Biochemist: The target is a DUF5606 domain-containing protein from a Flavobacteriales bacterium, and the binder is a 64-residue minibinder.

Target sequence: MNLEGIIAITGKAGLFKVISQGNNAVIVESLTDKKRMPITARYQANTLEEIGIYTLEDTTPLSEIFDTISKKENAKQSIDHKVSKEELINYFEEILPNYDEERVYISDIKKVIQWYNALQTAGLIELPKAEKKTPKKKETTEKV

Starting binder: GFARYESEEARARREEFRRAARYYFRRGDLDGFLEFFRARASAISSPTLRLEILRLIEEYRRRQ

Where do they meet?

Structural biologist: Every structure and binding outcome here is computed, not measured. The binder's N-terminal loop runs along the target strand around Gly52, setting binder Phe2 against a neighbouring target helix. The binder's third helix covers target Val18, Gln21, Val26 and Ile39. Each variant is compared with the parent sequence, the best design up to that point.

Biochemist: After S7Y and S45L, does binding go down?

Structural biologist: Yes, predicted binding goes down. Both swaps are in loops. The new Tyr7 only grazes target Glu49, and Leu45 keeps serine's backbone hydrogen bond to target Gln21. Elsewhere, binder Arg14 and Ser46 lose their polar links to target Glu50, which may contribute.

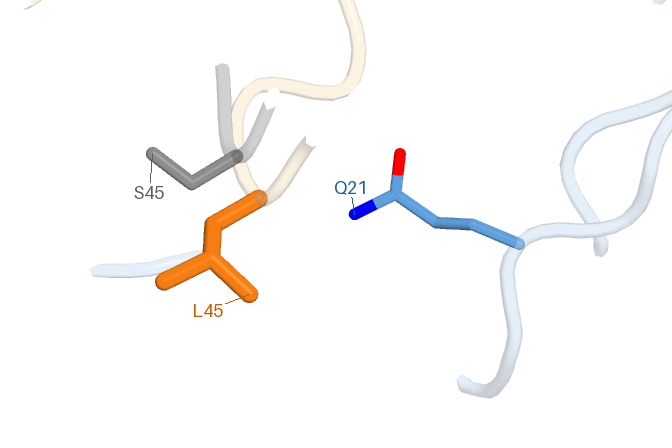
S45L beside target Gln21, with the old side chain gray, the new one orange and the target blue. The close-ups each come from a single predicted structure, whose polar contacts are dashed; the text goes by what most predictions agree on, which may be fewer bonds.

Biochemist: Would R14K with S45Y raise or lower binding?

Structural biologist: Lower it, the prediction says. In the parent, Arg14 on the first helix forms a salt bridge with target Glu50. Lysine keeps the charge with less reach, and tyrosine adds bulk to the loop, but this variant cannot be placed reliably, so the cause is unclear.

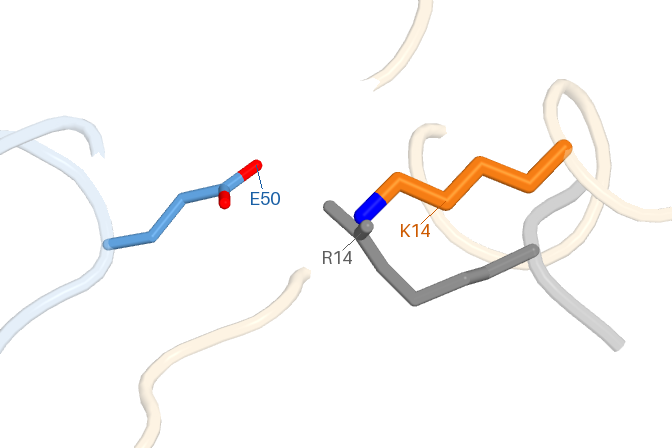
R14K beside target Glu50.

Biochemist: How do E6S and P47Y affect the bound state?

Structural biologist: It is predicted to be greatly destabilised, with no dependable geometry. Removing binder Glu6 should ease repulsion from target Glu50. However, binder Pro47, at the start of the third helix, nestles against target Val18, Gln21 and Val26, where tyrosine may not fit.

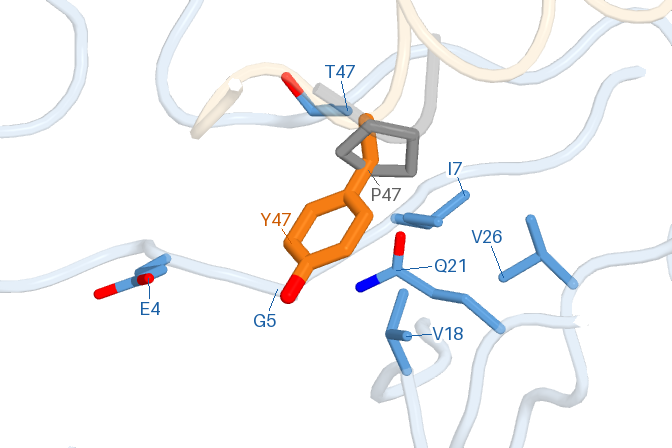
P47Y among target Val18, Gln21 and Val26.

Biochemist: Is the variant with F2Y and T48N a poorer binder than the parent sequence?

Structural biologist: Yes, far poorer in the prediction, and its placement is uncertain. Binder Phe2 sits among target Ile51, Ile53, Val112 and Trp115, where an added hydroxyl could be costly to bury. Binder Thr48 touches target Asn46 and Thr47 and hydrogen-bonds to Glu50, so either swap could be responsible.

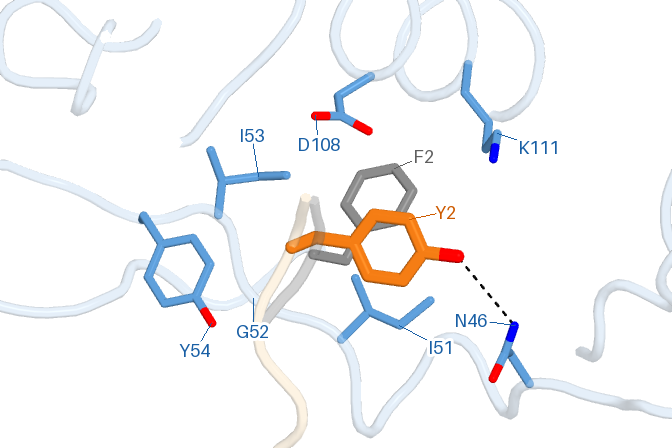
F2Y among target Ile51, Ile53, Asp108 and Lys111.

Biochemist: Would it bind better or worse after A3L, Y5S and I44T?

Structural biologist: Much worse, as computed, with no trustworthy complex. Parent Ala3 pairs its backbone with target Gly52, close to Tyr54 and Thr59, so leucine may crowd the pairing. Serine removes the binder's Tyr5 ring from target Pro61. Binder Ile44 has little contact to lose.

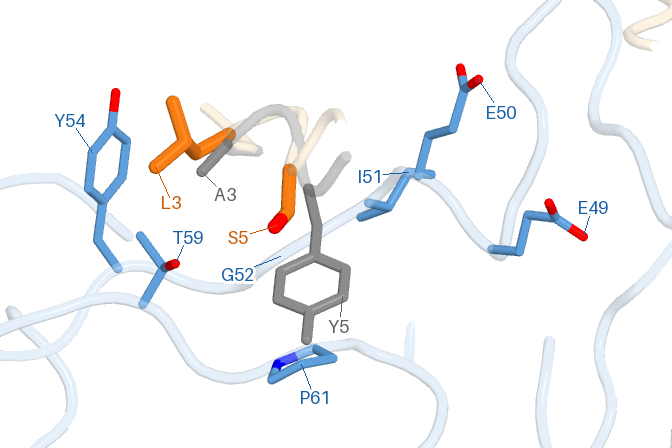
A3L and Y5S near target Gly52, Tyr54, Thr59 and Pro61.

Biochemist: Does binding fall after Y5H and P47S?

Structural biologist: Yes, it is predicted to fall. Both swaps put more polar side chains where the parent meets nonpolar ones, at target Pro61 and at Val18 and Val26 respectively. Poorer packing is plausible, but the modelled arrangement is too uncertain to show it.

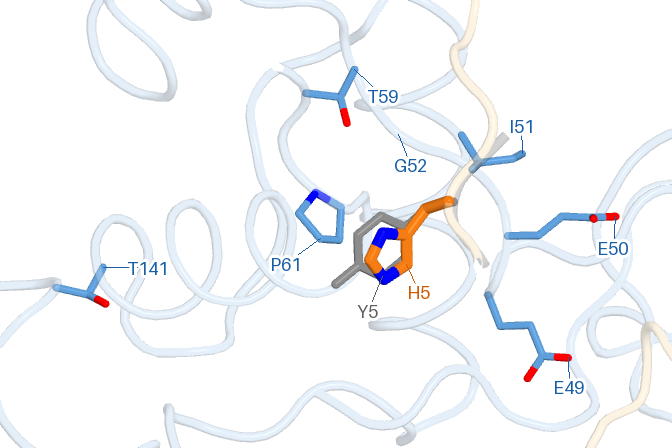
Y5H near target Glu50, Ile51 and Pro61.

Biochemist: Should G1Q, Y5V and E58D raise or lower binding?

Structural biologist: Neither; predicted binding is about level, and the parent stays. Binder Gln1 loses glycine's backbone hydrogen bonds to target Arg103 and Asp108. Binder Val5 keeps the backbone pairing with target Glu50 and meets Ile51 and Pro61, suggesting that a ring is dispensable here. Binder Asp58 still reaches target Ala41.

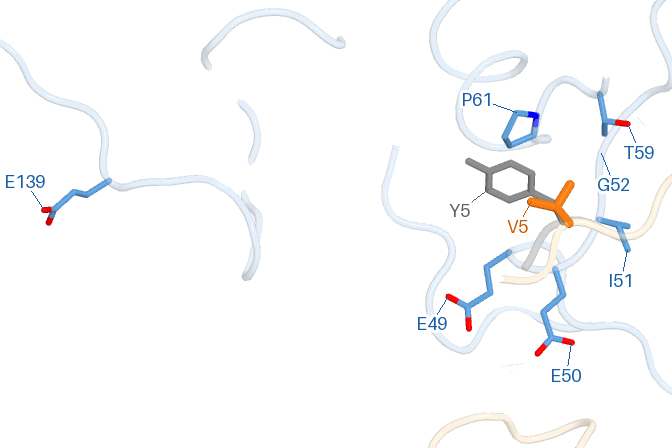
Y5V near target Glu50, Ile51 and Pro61.

Biochemist: What do E6W and R50L do to the bound state?

Structural biologist: They are predicted to destabilise it. Parent Arg50, on the third helix, hydrogen-bonds to target Gln21 and the Gly22 backbone, which a leucine side chain cannot do. Tryptophan trades the binder's Glu6 charge for bulk. Without a reliable structure, I cannot separate their effects.

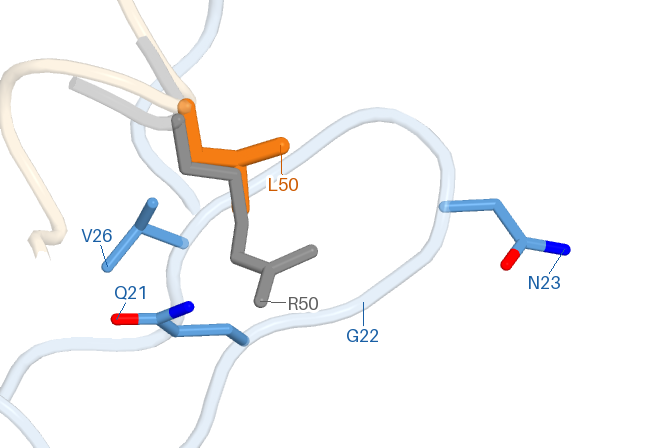
R50L near target Gln21, Gly22 and Val26.

Biochemist: Is the variant with A41Q and L54M a poorer binder?

Structural biologist: No, it is predicted to bind better, and it becomes the parent sequence. On the binder's second helix, Gln41 hydrogen-bonds to target Asn23, which alanine scarcely reaches. On the third, Met54 keeps leucine's contacts with target Asn24 and Ala41 and adds Asn23 and Ala25. Longer, flexible side chains may suit this target loop, though neither swap is isolated.

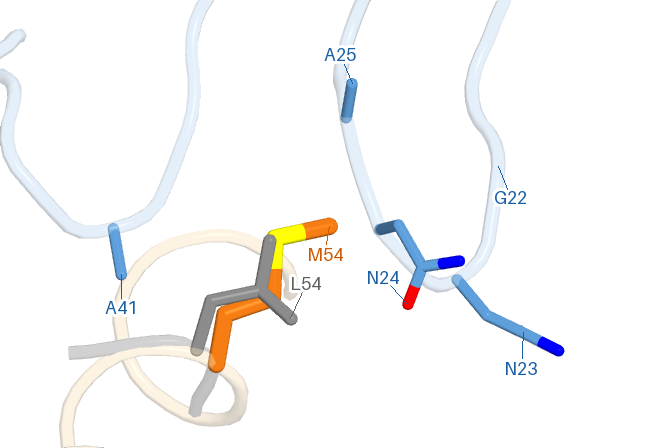
L54M near target Asn23, Asn24, Ala25 and Ala41.

Biochemist: Is binding better or worse with G1Q, E6P and R50N?

Structural biologist: Worse, by prediction. Binder Gln1 retains the terminal backbone bonds this time, and Asn50 still hydrogen-bonds to target Gln21. But the bonds from binder Gln41 to target Asn23 and binder Ser46 to target Glu50 disappear. Proline removes a repulsive charge, yet may constrain the binder's loop unfavorably.

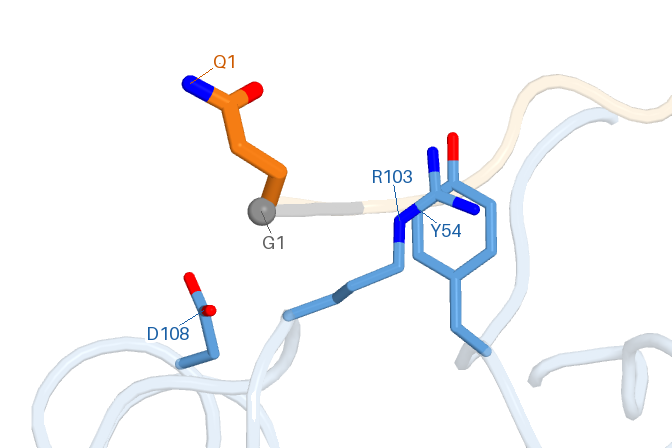
G1Q near target Tyr54, Arg103 and Asp108.

Biochemist: After Y5N and R14H, does binding drop?

Structural biologist: Yes, modelled binding drops. Binder Asn5 preserves the backbone pairing but gives up tyrosine's contacts with target Ile51 and Pro61, consistent with that patch preferring a nonpolar partner. Binder His14 also loses arginine's salt bridge to target Glu50.

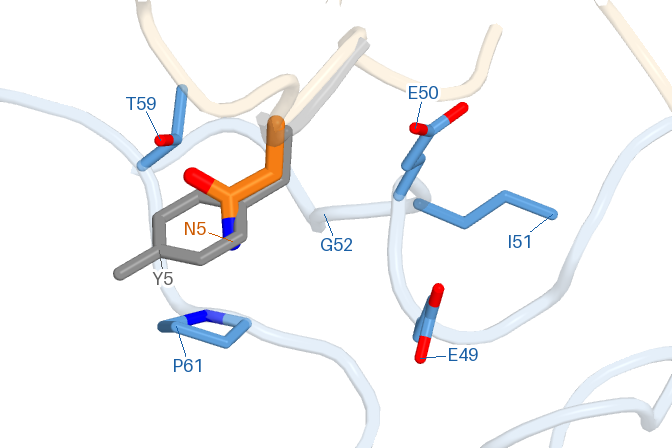
Y5N near target Glu50, Ile51 and Pro61.

Biochemist: Relative to the parent sequence, would P47S and L51R raise or lower binding?

Structural biologist: Lower it sharply, according to the prediction. Binder Ser47 hydrogen-bonds to target Thr47 and Glu50 but abandons Val18 and Gln21. Binder Arg51 merely brushes target Ala45, whereas leucine lies against Val26, Ile39 and Thr40. The new polar bonds apparently cannot repay the lost packing.

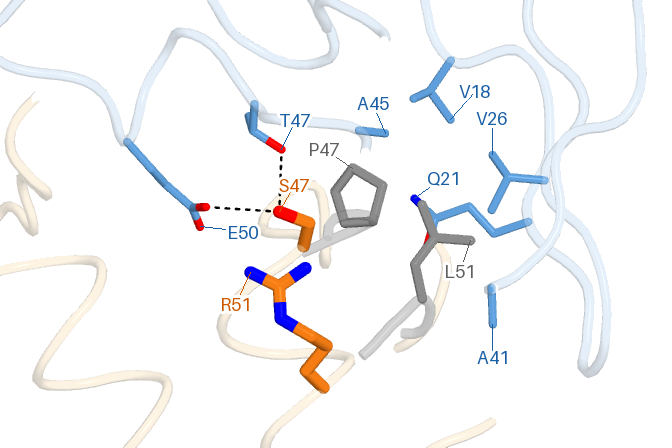
P47S and L51R near target Val18, Val26, Ala45 and Thr47.

Biochemist: How does the bound state respond to F2W, A3L and R4K?

Structural biologist: It is strongly destabilised in the prediction, with no credible placement. Tryptophan may overfill the space around binder Phe2, and leucine may again crowd the backbone pairing at target Gly52. Binder Arg4 hardly meets the target, making it a less obvious suspect.

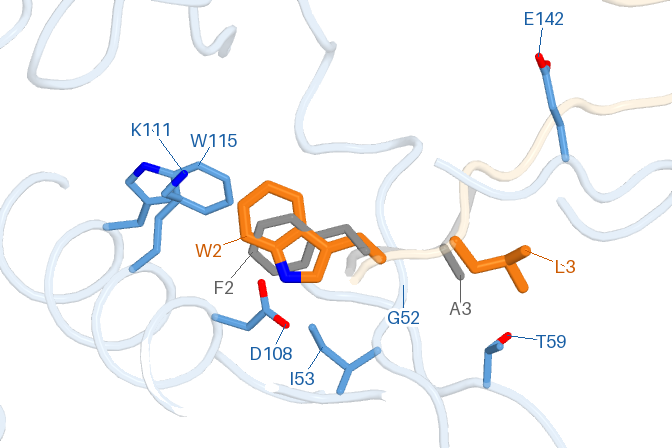
F2W and A3L near target Gly52, Ile53, Thr59 and Trp115.

Biochemist: Do Y5M, A43E and R50N make a poorer binder?

Structural biologist: No, a better predicted binder, and all three carry forward. Binder Met5 keeps tyrosine's contacts and adds target Gly52 and Thr59, perhaps because a flexible, nonpolar chain moulds to the strand. Binder Asn50 exchanges arginine's hydrogen bond to target Gln21 for one to the Gly22 backbone, and touches Val26. Binder Glu43 makes no lasting contact. The binder's Arg14 salt bridge disappears, so it seems dispensable.

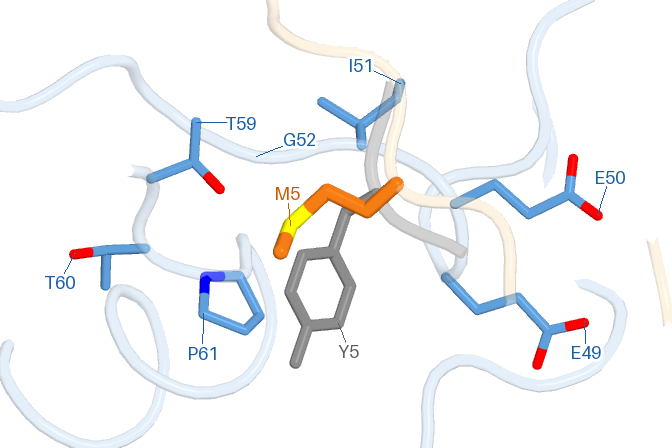
Y5M near target Ile51, Gly52, Thr59 and Pro61.

Biochemist: Would it bind better or worse after E6P and E58D?

Structural biologist: Worse, as modelled. Binder Pro6 only skims target Glu50, replacing a glutamate with no stable contact. The shorter Asp58 nearly loses target Ala41, and binder Met54 leaves target Thr40, hinting at a looser third helix.

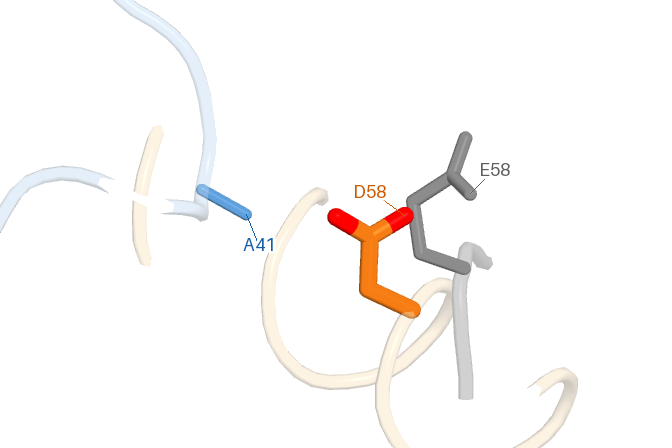
E58D beside target Ala41.

Biochemist: And after A10T and E58D, does binding go down?

Structural biologist: No, predicted binding goes up, and both swaps are kept. Thr10, on the binder's first helix, lightly touches target Glu50 where alanine has no steady contact, and this time Asp58 stays against target Ala41. Binder Met5 gains target Thr60, and binder Pro47 gains target Thr47. Binder Thr48 trades its packing and its bond to target Glu50 for a backbone hydrogen bond to Thr47. The swaps' own contacts explain little, so the benefit may be indirect.

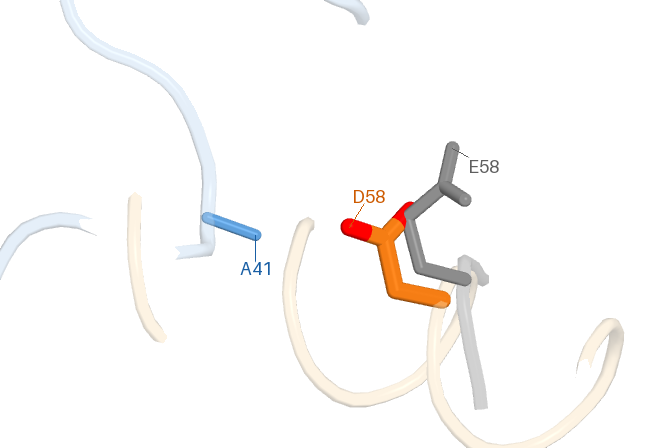
E58D beside target Ala41.

Biochemist: Which design is best overall?

Structural biologist: That last variant, carrying Y5M, A10T, A41Q, A43E, R50N, L54M and E58D. It is predicted to bind far better than the start, with a confidently modelled interface.

Final binder: GFARMESEETRARREEFRRAARYYFRRGDLDGFLEFFRARQSEISSPTLNLEIMRLIDEYRRRQ

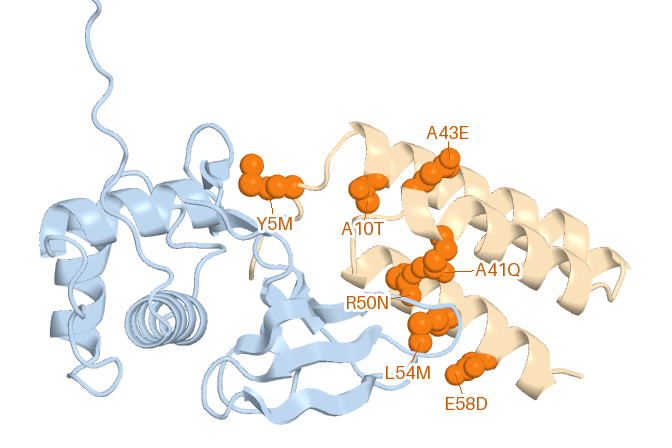
The final complex, with the target pale blue, the binder pale orange and the changed side chains as orange spheres.

Biochemist: What does this target want from a binder?

Structural biologist: The predictions favor two anchoring regions, though the swaps come in groups, so individual preferences are inferences. One is the binder's N-terminal loop, whose backbone pairs with target Arg103, Gly52 and Glu50. It does best with phenylalanine at position 2, a small alanine at 3, and a nonpolar side chain such as methionine at 5.

The other is the binder's third helix, with compact Pro47 and hydrophobic Leu51 over target Val18, Val26 and Ile39. Around them, binder Gln41 and Asn50 hydrogen-bond to the backbone of target Gln21 and Gly22, while flexible Met54 covers the adjoining target loop. Binder Thr48 and Arg55 add hydrogen bonds to the target backbone.

The predictions disfavor variants with extra bulk at binder positions 2, 3 or 47, polar replacements at 5 or 47, charge at 51, leucine at 50, or proline at 6. Context matters too: R50N and E58D each appear in both improved and weakened variants, so judge a swap together with its companions.